Student: The target is a bacterial protein annotated as a ferredoxin, and the site is a mostly helical patch with a few loop residues. The binder is an antibody Fv.

Target: MAIQELTLNQINQELQNCIQNCLDCHSICLNTITYCLQKGNRHTEAAHIQLLFDCAEICETSANFMLRTSDLHTRTCAICAEVCDRCAQNCDRFGDDAQMKACADMCRRCAESCRQMAMARA

Starting design: VH: QVQLVQSGAEVKKPGASVKVSCKASGYDSIWYIIHWVRQAPGQGLEWMGRIVFVLAITKYAPRLQDRVTMTRDTSTSTVYMELSSLRSEDTAVYYCARRDILDLEARDYWGQGTTVTVSS VL: DVVMTQSPLSLPVTLGQPASISCKSSQSLDDGYDKSYVNWFQQRPGQSPRRLIYEASKRSSGVPDRFSGSGSGTDFTLKISRVEAEDVGVYYCMQDLEDPFTFGQGTRLEIK

How do they meet?

Tutor: All structures and binding outcomes here are computed, not measured. H: and L: mark the binder's heavy and light chains, each numbered sequentially, and unprefixed residues belong to the target. The heavy chain lays hydrophobic side chains against L37, A46, A47, I49 and F53. The light chain meets the polar N41, R42, E45, D92 and R93. Each trial is compared with the working design, the best so far.

Student: In trial 1, what would you anticipate from H:I101->Y with L:D96->Y?

Tutor: A large decline in predicted binding. Beforehand, H:I101 in CDR-H3 rests against I49, and the backbone of L:D96 in CDR-L3 hydrogen-bonds to N41. The variant cannot be placed reliably, so its contacts are unknown. Either bulky ring might crowd the interface.

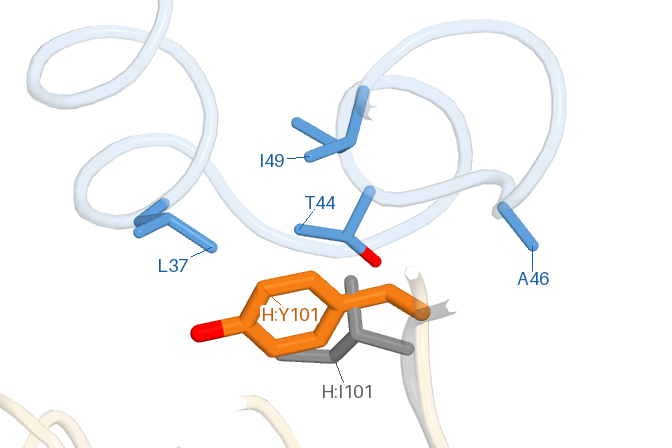
H:I101->Y near L37, T44, A46 and I49, with the old side chain gray, the new one orange and target residues blue. In every panel, a dashed line is a polar contact in that particular model; the text goes by what most predictions agree on, which may be fewer bonds.

Student: Should trial 2, H:I57->Y with L:F101->Y, bind worse than the working design?

Tutor: No, it is predicted to bind better, and both mutations carry forward. H:Y57 in CDR-H2 covers L37 and Q38, as the isoleucine does. L:Y101 keeps a ring against N41 and adds a hydrogen bond, a natural pairing of hydroxyl and amide. Nearby, H:R50 gains contact with G40, and H:V52 replaces H:L55 against L37. Neither mutation can be credited alone.

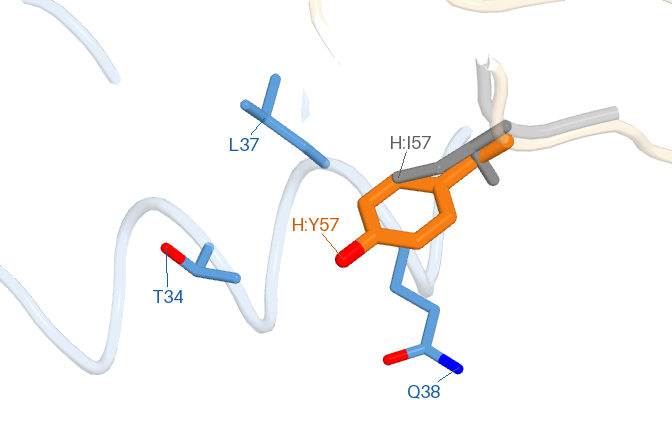
H:I57->Y beside T34, L37 and Q38.

Student: Is trial 3, H:R50->N, L:K35->Y and L:Y101->A, a gain, a loss or neutral?

Tutor: A predicted loss. H:N50 gives up the arginine's contacts with G40 and N41, and L:A101 no longer holds N41. L:Y35 still lies against R93 but cannot make the lysine's salt bridge to E45. The L:L97 backbone bond to N41 also goes. New heavy-chain contacts with T34, L37 and K39 apparently do not compensate.

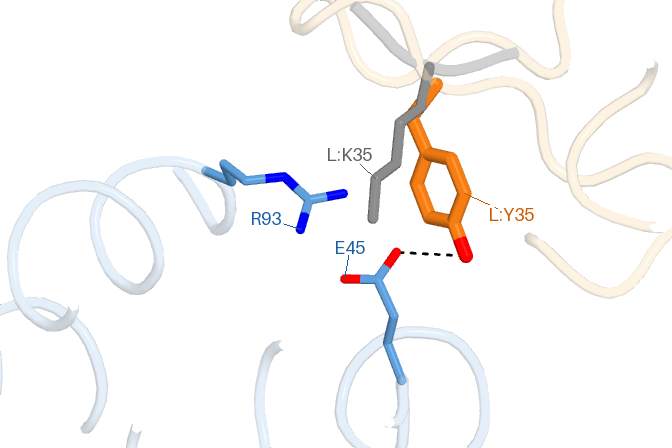
L:K35->Y with E45 and R93.

Student: Is trial 4, H:R50->N, L:K35->N and L:Y37->D, expected to keep, gain or lose binding?

Tutor: It is expected to lose a great deal, and no dependable arrangement emerges. The original residues touch G40 and N41, pair with E45, and hydrogen-bond to R42 and E45, respectively. Removing a positive charge and adding a negative one near E45 plausibly causes repulsion.

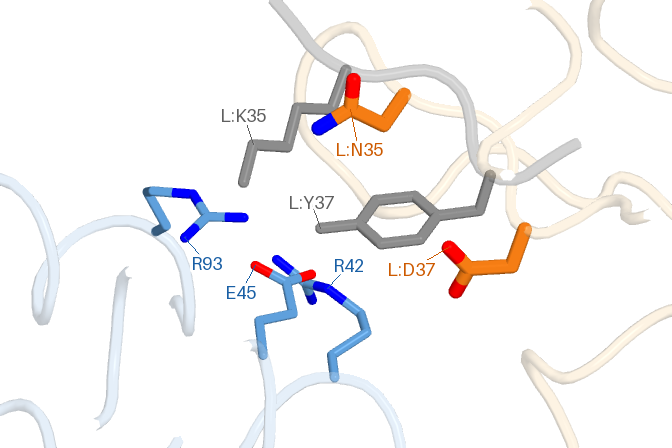
L:Y37->D and L:K35->N with R42, E45 and R93.

Student: Is trial 5, H:I30->T with H:L55->K, predicted to bind more strongly?

Tutor: Yes, it appears to, and it becomes the working design. Neither residue at H:30 holds a steady contact, and both at H:55 only graze T34 and L37. H:W31 gains contact with I33, while H:V52 leaves L37. Polar side chains may suit these peripheral positions, but the contacts do not clearly explain the gain.

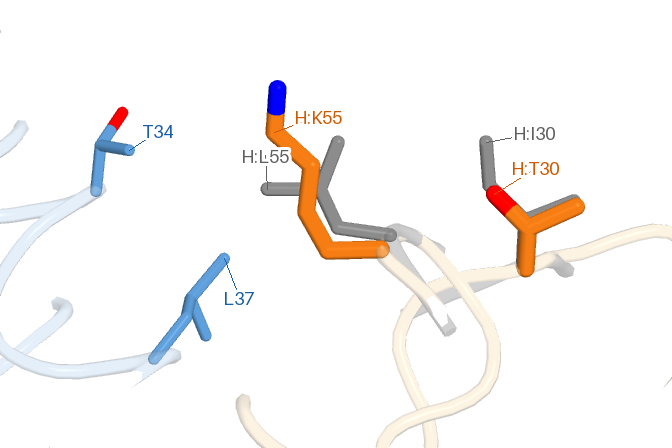
H:L55->K and H:I30->T with T34 and L37.

Student: What would you anticipate from trial 6, H:Y57->L with L:D34->N?

Tutor: A steep predicted decline. Leucine still lies against L37 and Q38, but the neutral L:N34 in CDR-L1 loses the salt bridge to R93. L:Y37 picks up a hydrogen bond to that arginine. The missing charge pair is a likely cause, though losing the ring at H:57 may matter too.

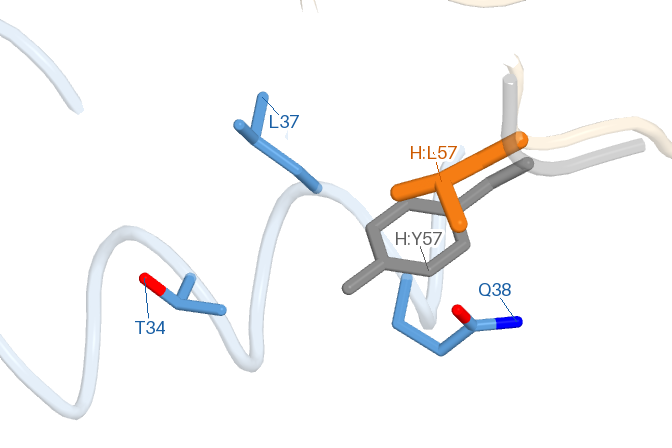
H:Y57->L beside T34, L37 and Q38.

Student: Should trial 7, H:Y57->V with L:Y33->D, bind worse?

Tutor: Yes, far worse by prediction, with no trustworthy placement. In the working design, H:Y57 covers L37 and Q38, while L:Y33 lies against D92 and R93 and hydrogen-bonds to the D92 backbone. Both replacements are shorter, and the new aspartate might also repel D92.

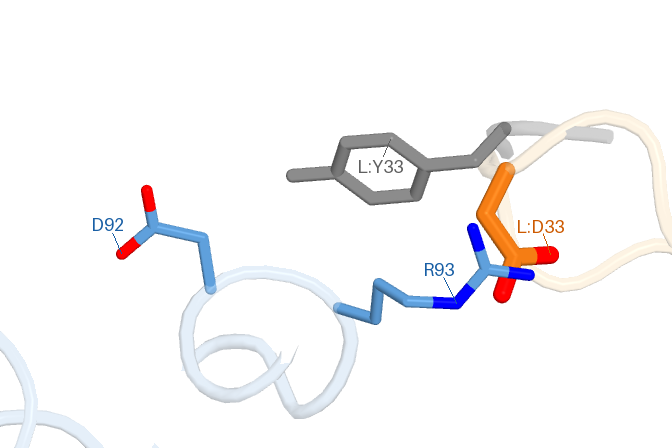
L:Y33->D near D92 and R93, overlaid on the earlier design's pose.

Student: How would you label trial 8, H:W31->Y with H:L104->I: gain, loss or neutral?

Tutor: A loss in modelled binding. H:W31 in CDR-H1 spans I33, L37 and F53, whereas tyrosine reaches only F53. H:L104 touches A46, A47 and Q50, whereas isoleucine keeps only A46. Both swaps look conservative, but a smaller ring and a shifted branch seem to fit this helical surface less fully.

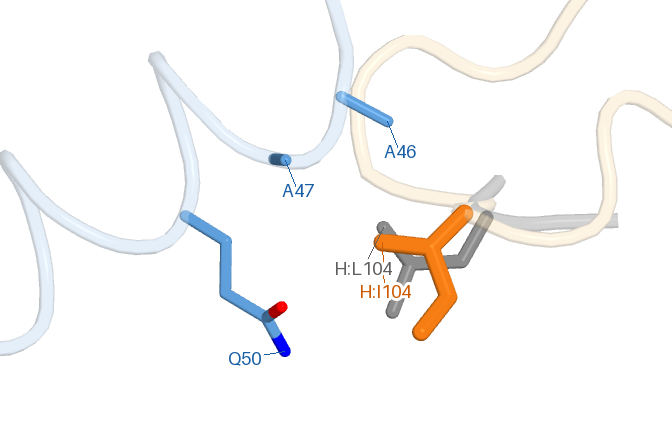
H:L104->I with A46, A47 and Q50.

Student: Would trial 9, H:D28->N with L:L97->N, keep, gain or lose binding?

Tutor: It is predicted to keep about the same binding, so the working design stays. H:28 has no stable contact either way. L:97 bonds to N41 through its backbone, which asparagine does as well. L:Y37 loses its hydrogen bond to R42 at no evident net cost.

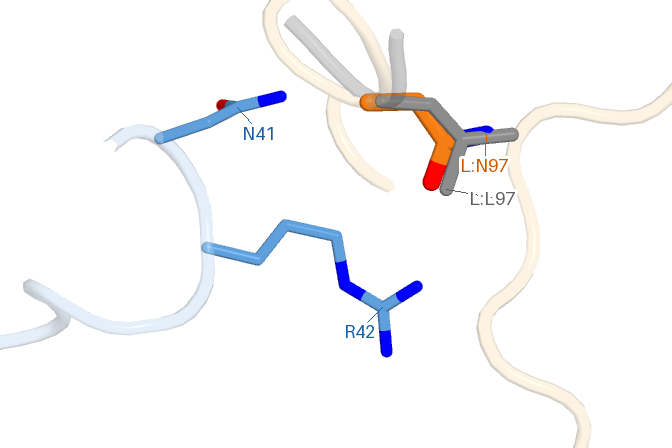
L:L97->N beside N41 and R42.

Student: Is trial 10, H:K55->S with L:D31->Y, predicted to bind more strongly?

Tutor: No, it appears to bind much more weakly, and its position on the target is uncertain. H:K55 only brushes T34 and L37, whereas L:D31 forms a salt bridge with R93. Trading that charge for a bulky ring is the likelier cause, although it is not tested alone.

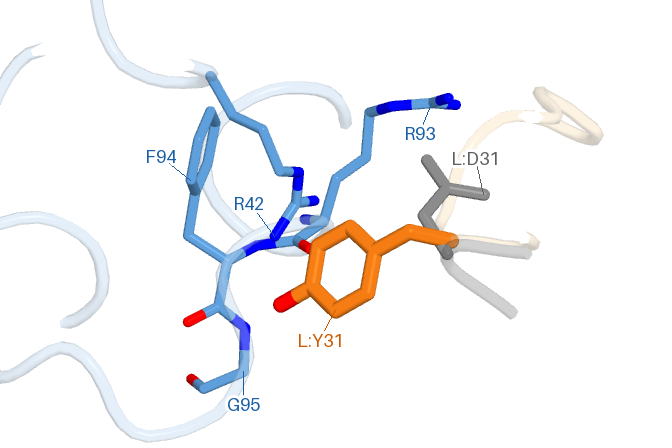
L:D31->Y near R42, R93, F94 and G95, overlaid on the earlier design's pose.

Student: What would you anticipate from trial 11, H:V54->M, L:D96->T and L:Y101->L?

Tutor: Essentially no predicted change, and nothing is adopted. H:54 skims L37 either way, and L:T96 preserves the backbone bond to N41. L:L101 loses the tyrosine's hydrogen bond and most of its contact with N41, while L:L97 gains contact with R42. The tyrosine therefore seems replaceable in this combination.

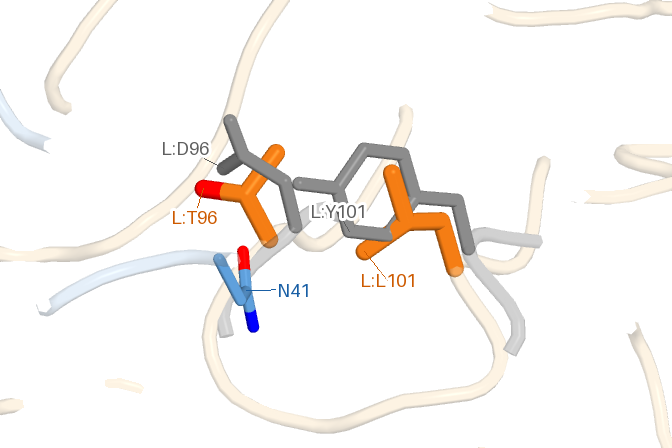
L:D96->T and L:Y101->L around N41.

Student: Should trial 12, H:Y57->A, L:Y33->F and L:Y37->R, bind worse than the working design?

Tutor: Yes, the prediction is far worse, and too uncertain structurally to show new contacts. Alanine removes the ring against L37 and Q38, and phenylalanine lacks the hydroxyl for the D92 backbone. Arginine replaces a tyrosine bonded to R42 and E45, and could be repelled by R42 or R93. Any of these may contribute.

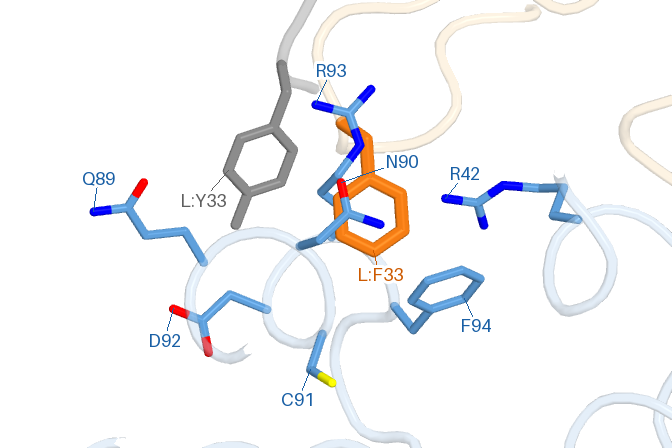
L:Y33->F near R42, D92 and R93, overlaid on the earlier design's pose.

Student: Is trial 13, H:I33->V, H:R50->Y and L:L97->G, a gain, a loss or neutral?

Tutor: A large computed loss. The shorter H:V33 loses contact with T44. H:Y50 stays against G40 and trades the arginine's packing against N41 for a bond to its backbone. L:G97 loses the backbone bond to N41 and only grazes N41 and R42, perhaps because glycine loosens CDR-L3.

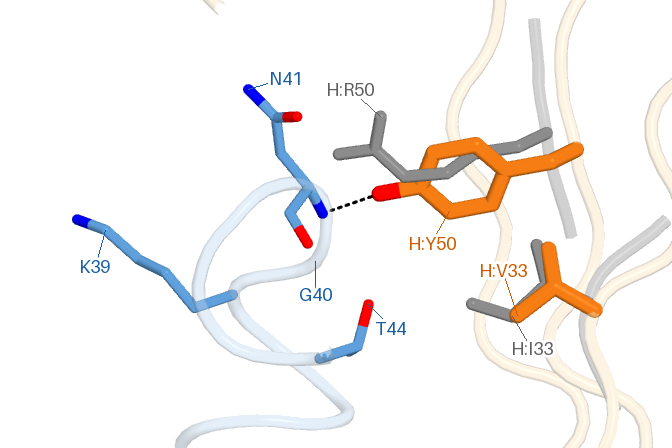
H:R50->Y and H:I33->V with K39, G40, N41 and T44.

Student: Is trial 14, H:A106->H, H:D108->L and L:L97->N, expected to keep, gain or lose binding?

Tutor: It is expected to gain, and all three mutations are kept. Neither CDR-H3 position steadily touches the target, before or after. As in trial 9, L:N97 keeps the backbone bond to N41, and L:Y37 loses its bond to R42. Since that trial is neutral, the heavy-chain pair may help indirectly, perhaps through loop shape, but the contacts offer no explanation.

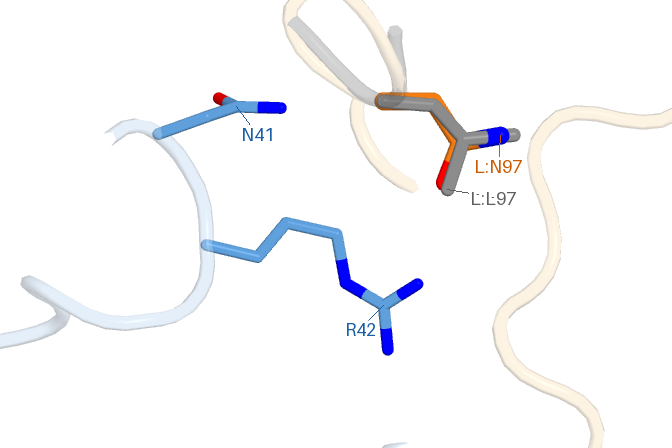
L:L97->N with N41 and R42.

Student: Which design is best overall?

Tutor: The one from trial 14, which is predicted to bind far better than the start, with moderate confidence in its interface. It carries H:I30->T, H:L55->K, H:I57->Y, H:A106->H, H:D108->L, L:L97->N and L:F101->Y.

Final design: VH: QVQLVQSGAEVKKPGASVKVSCKASGYDSTWYIIHWVRQAPGQGLEWMGRIVFVKAYTKYAPRLQDRVTMTRDTSTSTVYMELSSLRSEDTAVYYCARRDILDLEHRLYWGQGTTVTVSS VL: DVVMTQSPLSLPVTLGQPASISCKSSQSLDDGYDKSYVNWFQQRPGQSPRRLIYEASKRSSGVPDRFSGSGSGTDFTLKISRVEAEDVGVYYCMQDNEDPYTFGQGTRLEIK

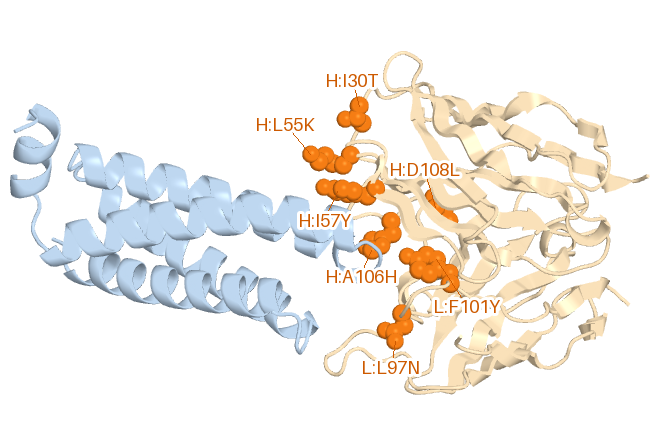
The final complex, with the target pale blue, the binder pale orange and side chains that differ from the start as orange spheres.

Student: What does this target want from a binder?

Tutor: Every trial combines mutations, so individual roles are inferred. On the heavy chain, the predictions favor broad hydrophobic coverage: H:W31 across I33, L37 and F53, H:Y57 against L37 and Q38, H:I101 and H:L102 on I49, and H:L104 on A46 and A47.

Around G40 to T44, they favor H:R50 against G40 and N41, H:I33 and a hydrogen-bonding H:R99 at T44, and backbone bonds from L:96 and L:97 to N41. Tyrosine at L:101 also bonds to N41, though leucine is tolerated in one combination.

At the charged patch, they favor acidic L:D31 and L:D34 for R93, basic L:K35 for E45, and tyrosines at L:33 and L:37 to bond with the D92 backbone and E45.

The predictions argue against removing those charge pairs, trimming the heavy-chain packing residues, putting glycine at L:97, or placing tyrosines at both H:101 and L:96. Positions with little direct contact, such as H:30, H:55, H:106 and H:108, appear to leave more room for change.